The target is a Sel1 repeat from Budvicia aquatica.

Target sequence: MNNPDINLSTILSDVFKKTSKKAEQGNADEQFHLGIMYVMGHGTDRDFTKARLWFEKAANQDNSLAKTAVAYLDKINPVA

Starting nanobody, numbered sequentially along the chain: EVQLVESGGGLVQAGGSLRLSCVASGITISSNILAWYRQPPGNERDWVATIFKGLTSYADSVKGRFTVSRDNAKNTLYLQMNSLEPEDTATYYCWDLTNTIWGQGTLVTVSS

Every complex described here is a computed model, and every binding outcome is a prediction rather than a measurement.

What happens with valine in place of the binder's Leu55 and leucine in place of its Trp95? Leu55, in CDR2, rests on target Leu65 and Thr68, while Trp95, in CDR3, lies against target Ile11 and Leu12. The step is predicted to be deleterious, so the starting design remains the parent, the best so far on which each step builds. No reliable pose emerges. Both side chains shrink, which may cost hydrophobic packing.

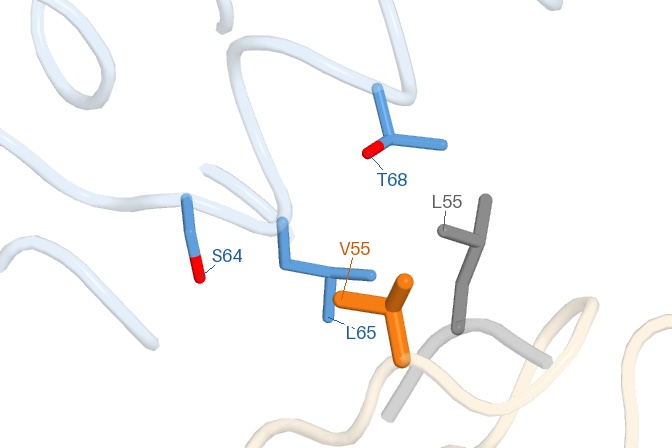
Valine in place of binder Leu55, with the old side chain gray, the new one orange and target Ser64, Leu65 and Thr68 blue. Only one of the repeated predictions is pictured each time, with dashes for its possible hydrogen bonds; the description keeps to bonds found in a majority of the models.

What about arginine in place of Ser57, a CDR2 residue that hydrogen-bonds to target Asp29 and touches target Phe32? This is predicted to stabilize the complex, and the variant becomes the parent. Arg57 forms a salt bridge with target Asp29 and packs against it and target Leu65. The pose shifts: binder Trp47 and Thr50 gain hydrogen bonds to target His33, while binder Asp60 loses one to target Asn27 but escapes the like charge of Asp29. Better charge pairing probably contributes to the gain.

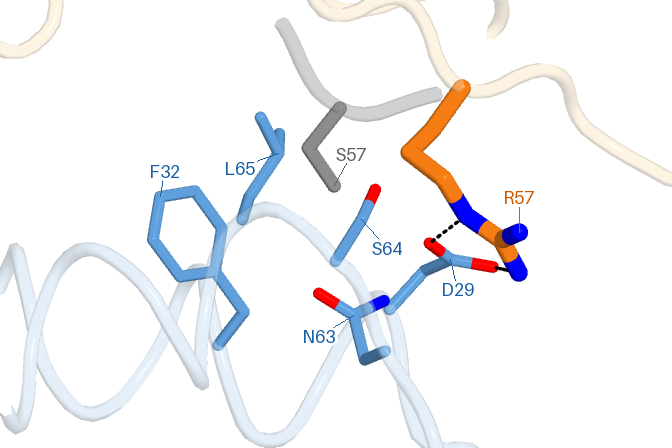
Arginine in place of binder Ser57, near target Asp29, Phe32 and Leu65.

How does arginine fare in place of Thr100, in CDR3, which now touches target His42? It is predicted to be harmful and is dropped. Arg100 reaches target Leu12 as well as His42, but binder Asn99 loses a backbone hydrogen bond to that histidine. The added packing may not repay the disturbance to the loop.

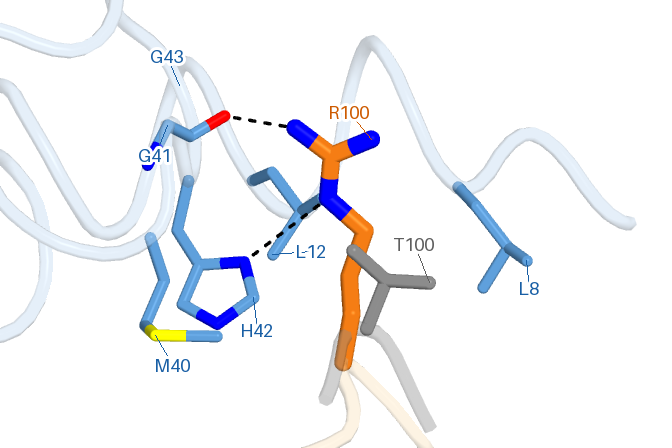
Arginine in place of binder Thr100, near target Leu12 and His42.

What follows from leucine in place of Ile33 and isoleucine in place of Thr50? Ile33, in CDR1, contacts target Phe32 and Ile36; Thr50, in CDR2, hydrogen-bonds to target His33 and touches target Leu65. The pair is predicted to destabilize the complex, and the parent stays. The pose is uncertain. Isoleucine lacks threonine's hydrogen-bonding hydroxyl, though the altered branching at position 33 could also matter.

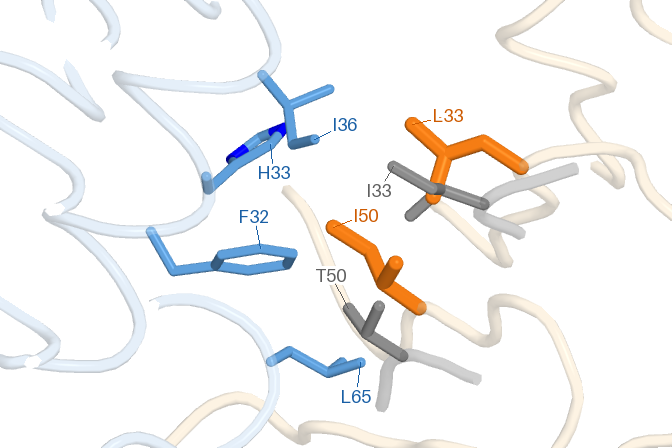
Leucine and isoleucine in place of binder Ile33 and Thr50, near target Phe32, His33, Ile36 and Leu65.

And aspartate in place of Ser31, with methionine in place of Leu97? Ser31, in CDR1, has no lasting contact; Leu97, in CDR3, meets target Ile36 and makes a backbone hydrogen bond to target His42. This step is predicted to be beneficial, and both substitutions carry forward. Met97 keeps those contacts and adds target His33. Binder Trp95 gains target Met37, and binder Thr100 gains a hydrogen bond to His42 as binder Asn99 loses its own. Flexible methionine may fit this patch better, although its effect cannot be separated from that of Asp31, which still has no steady partner.

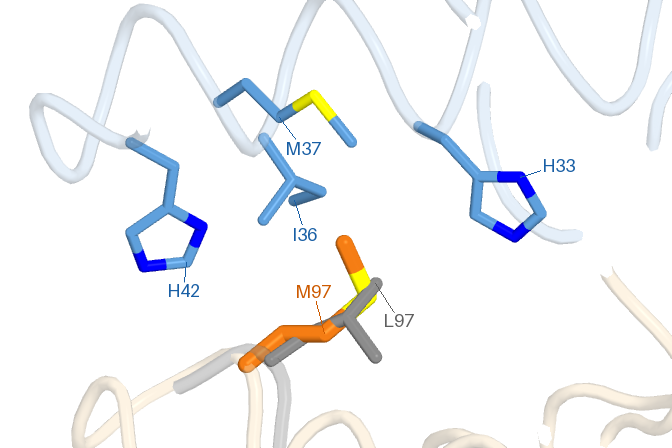
Methionine in place of binder Leu97, near target His33, Ile36, Met37 and His42.

What comes of proline in place of binder Arg57 and arginine in place of Thr98? Arg57 pairs with target Asp29, while Thr98, in CDR3, only grazes target Met40. The combination is predicted to be strongly deleterious and is discarded. It cannot be placed reliably, but proline removes the positive charge at 57 and restricts the backbone, either of which could hurt.

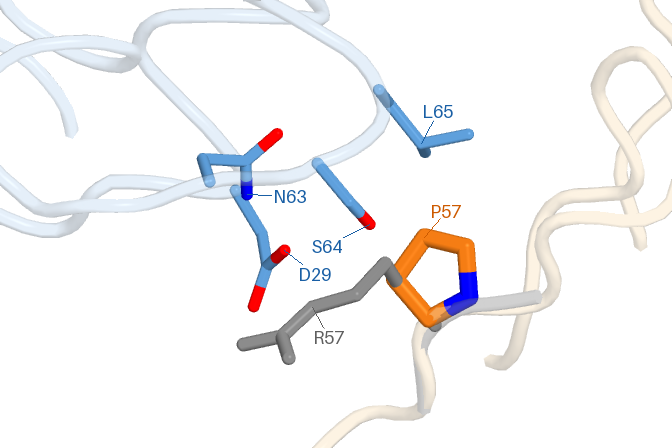
Proline in place of binder Arg57, laid onto the parent's pose near target Asp29 and Leu65.

What does serine do in place of both Phe52 and Thr98? Phe52, in CDR2, lies against target Leu65 and Thr68, and binder Thr98 brushes target Met40. The step is predicted to destabilize the complex greatly, leaving the parent unchanged. There is no dependable pose, though a small polar serine seems unlikely to replace an aromatic ring's packing.

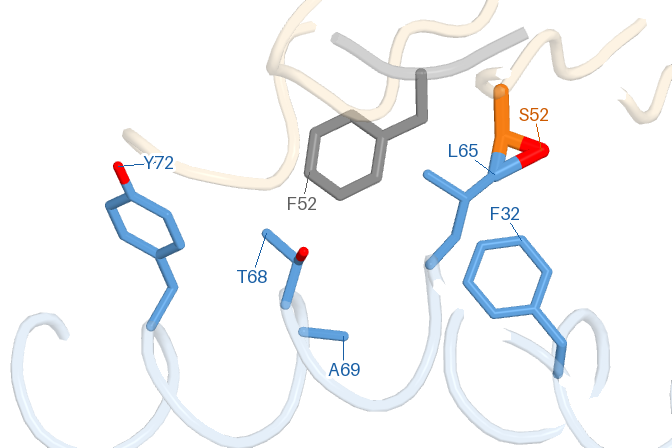
Serine in place of binder Phe52, near target Leu65 and Thr68.

How about leucine in place of both binder Arg57 and Thr100? The first bridges to target Asp29; the second touches target Leu12 and hydrogen-bonds to target His42. Predicted to be very harmful, the pair is set aside. Its contacts are unresolved, but leucine can supply neither polar interaction, which may explain the loss.

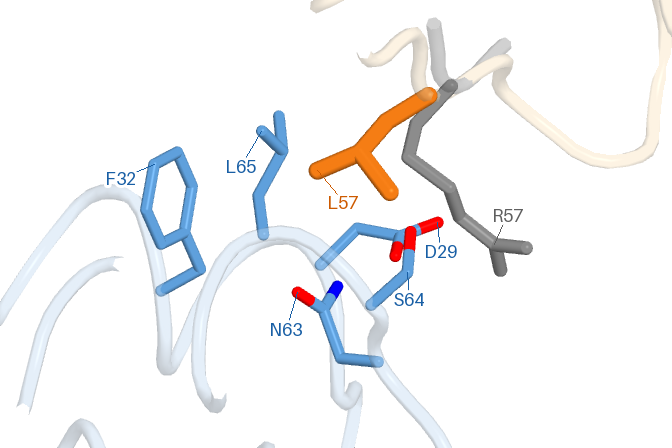
Leucine in place of binder Arg57, near target Asp29 and Leu65.

What if the binder has tyrosine in place of Arg57 and threonine in place of Trp95? Arg57 contacts target Asp29 and Leu65, and Trp95 now spans target Leu12, Val15, Met37 and His42. This is predicted to be highly deleterious, so the parent stands. No convincing pose appears; losing the salt bridge, the broad nonpolar ring or both could be responsible.

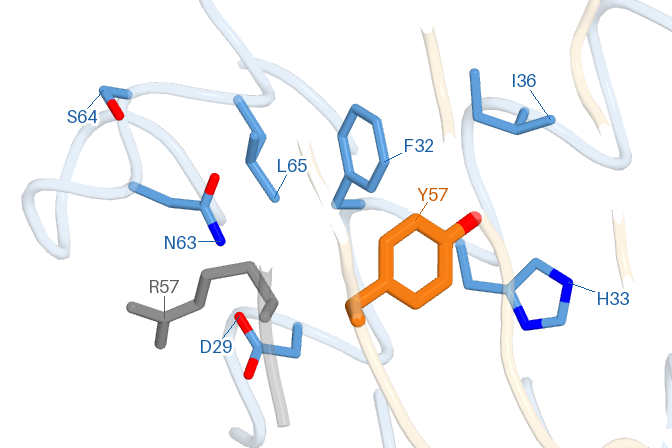
Tyrosine in place of binder Arg57, near target Asp29, Phe32 and Leu65.

And if tyrosine in place of Arg57 accompanies valine in place of Phe52? Both original binder residues touch target Leu65, with Arg57 also on target Asp29 and Phe52 on target Thr68. A large destabilization is predicted, and neither substitution is kept. The pose is unsettled, but CDR2 plausibly suffers from giving up charge and packing together.

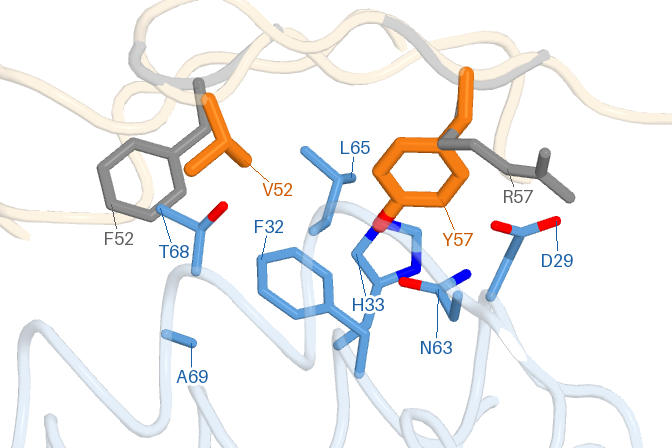
Tyrosine and valine in place of binder Arg57 and Phe52, laid onto the parent's pose near target Asp29, Leu65 and Thr68.

Where does leucine in place of binder Phe52 lead, together with aspartate in place of binder Thr98? The ring covers target Leu65 and Thr68, while the threonine skims target Met40. The step is predicted to be severely harmful and is dropped. No trustworthy model shows why. Leucine may be a poor match for a flat ring, or the new charge may be unwelcome.

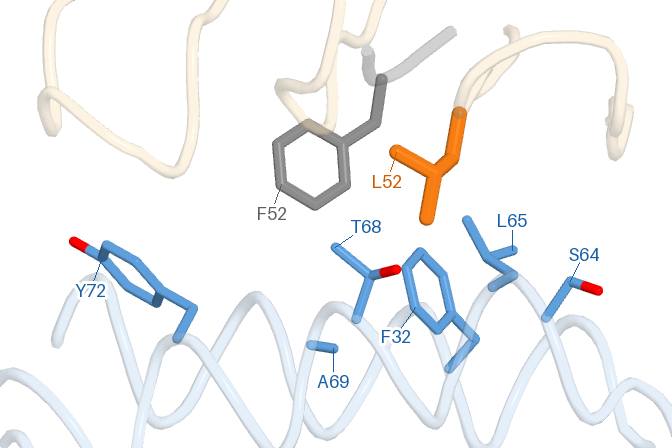
Leucine in place of binder Phe52, near target Leu65, Thr68 and Tyr72.

What results from aspartate in place of binder Thr50 and glutamate in place of binder Thr100? These threonines hydrogen-bond to target His33 and His42, respectively. The pair is predicted to destabilize the complex sharply, and the parent holds. The new contacts are unknown, but both sites also adjoin target leucines, where burying a carboxylate could be costly.

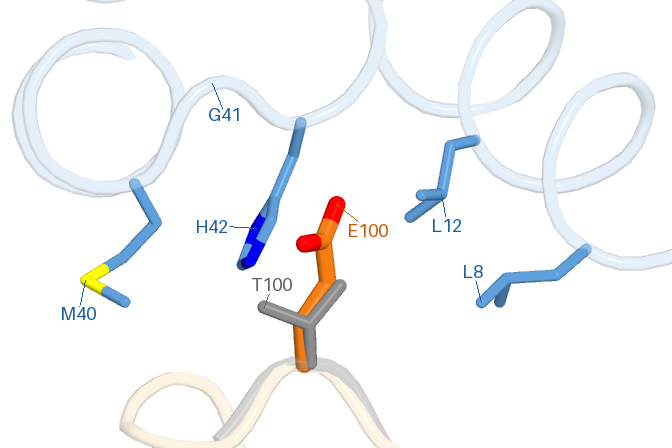
Glutamate in place of binder Thr100, laid onto the parent's pose near target Leu12 and His42.

How does the binder respond to serine in place of Arg57 and phenylalanine in place of Thr100? Arg57 pairs with target Asp29, and Thr100 sits against target Leu12 and His42. The change is predicted to be strongly deleterious and goes no further. It has no clear pose. Restoring serine presumably undoes the earlier gain, and the bulky ring may crowd CDR3.

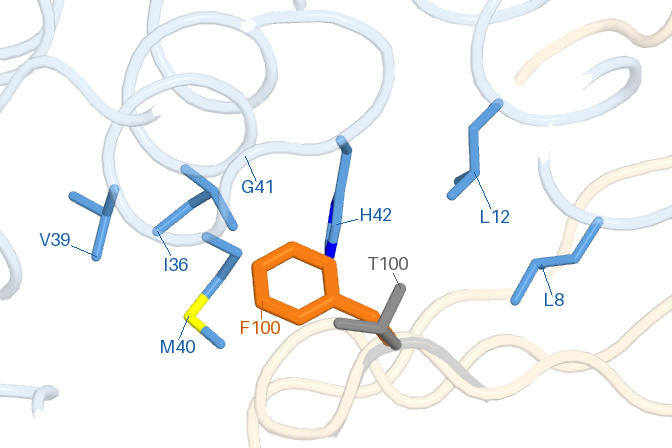
Phenylalanine in place of binder Thr100, laid onto the parent's pose near target Leu12 and His42.

What about lysine in place of binder Arg57, with asparagine in place of binder Met97? The arginine engages target Asp29 and Leu65, the methionine target His33 and Ile36. This is predicted to be very harmful, and the parent is retained. The binding geometry is uncertain. Lysine keeps the charge but lacks arginine's reach and forked tip, while asparagine is short and polar, so either may be at fault.

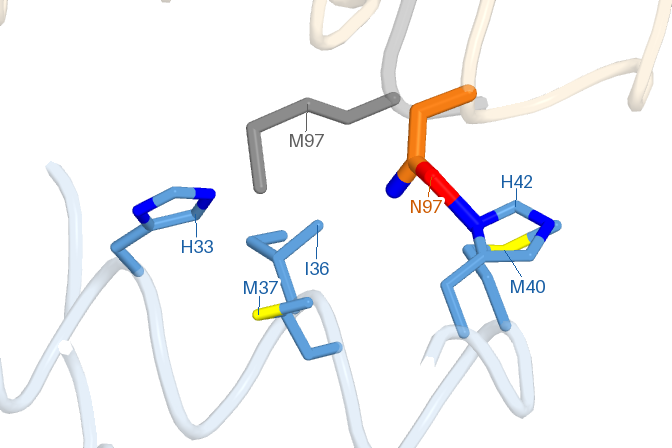
Asparagine in place of binder Met97, near target His33, Ile36 and His42.

What happens with valine in place of binder Leu55 and glycine in place of binder Thr100? Leu55 now touches target Ser64 and Leu65; Thr100 contacts target Leu12 and hydrogen-bonds to target His42. The step is predicted to be helpful, giving a new parent. Val55 keeps the same partners, Gly100 hardly reaches His42, and binder Trp95 loses target Met37, so the contacts do not explain the gain. Glycine might relax the loop. Valine's acceptance here hints that replacing Trp95 drove the first step's loss, although the parents differ.

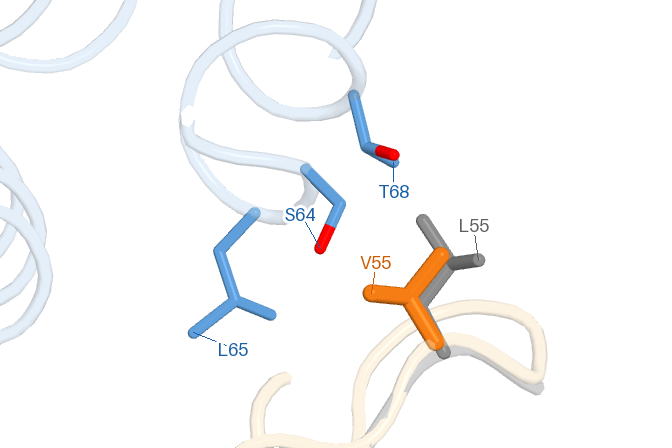
Valine in place of binder Leu55, near target Ser64, Leu65 and Thr68.

What does leucine alone do in place of binder Arg57, which still bridges to target Asp29 and leans on target Leu65? It is predicted to destabilize the complex greatly and is rejected. No reliable pose remains, but here the loss belongs to a single substitution. Nonpolar bulk apparently cannot stand in for the charge pair.

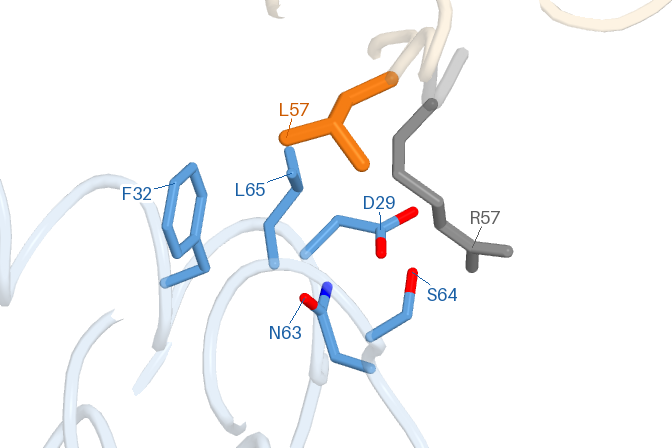
Leucine in place of binder Arg57, near target Asp29, Phe32 and Leu65.

And proline in place of binder Phe52, with tyrosine in place of binder Arg57? Phe52 now rests on target Thr68, and Arg57 on target Asp29 and Leu65. The pair is predicted to be highly deleterious, so the parent stays. The pose is again unresolved; proline may distort CDR2 while tyrosine forfeits the salt bridge.

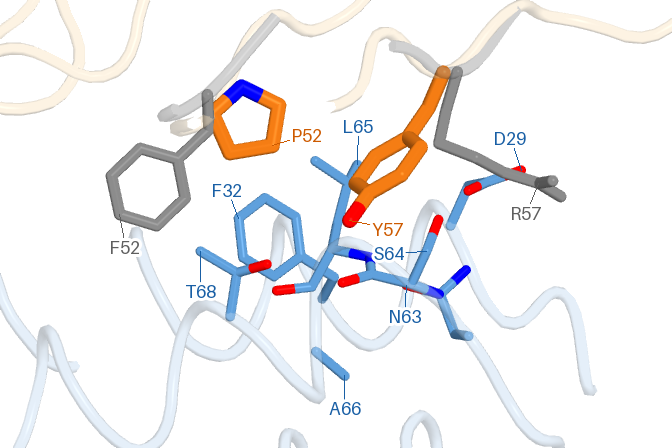
Proline and tyrosine in place of binder Phe52 and Arg57, laid onto the parent's pose near target Asp29, Leu65 and Thr68.

The best design overall carries Asp31, Val55, Arg57, Met97 and Gly100. It is predicted to bind far better than the starting nanobody, with moderate confidence in its modeled interface.

Final sequence: EVQLVESGGGLVQAGGSLRLSCVASGITISDNILAWYRQPPGNERDWVATIFKGVTRYADSVKGRFTVSRDNAKNTLYLQMNSLEPEDTATYYCWDMTNGIWGQGTLVTVSS

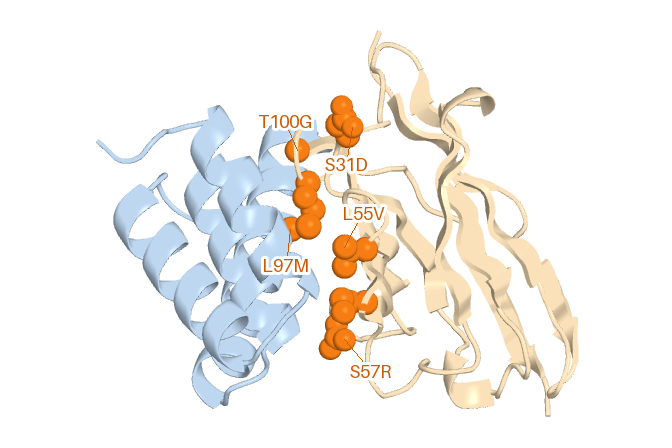
The whole final complex, with the target pale blue, the binder pale orange and side chains that differ from the start as orange spheres.

What, then, does this target want? The predictions most clearly favor arginine at binder position 57, pairing with target Asp29 and packing on target Leu65. They also favor designs with large nonpolar side chains in the loops: binder Trp95 on target Leu12, Val15 and His42, binder Met97 on target His33 and Ile36, and binder Phe52 on target Thr68, though these positions change only in paired substitutions. Around them, binder Trp47 and Thr50 hydrogen-bond to target His33, binder Ile33 covers target Phe32 and Ile36, and binder Asp46 pairs with target Lys18.

Valine at binder position 55 and glycine at 100 are favored together. The predictions argue against replacing Arg57 and, less directly, against shrinking the aromatic residues at 52 and 95, replacing Thr50, or putting a bulky or charged side chain at 100.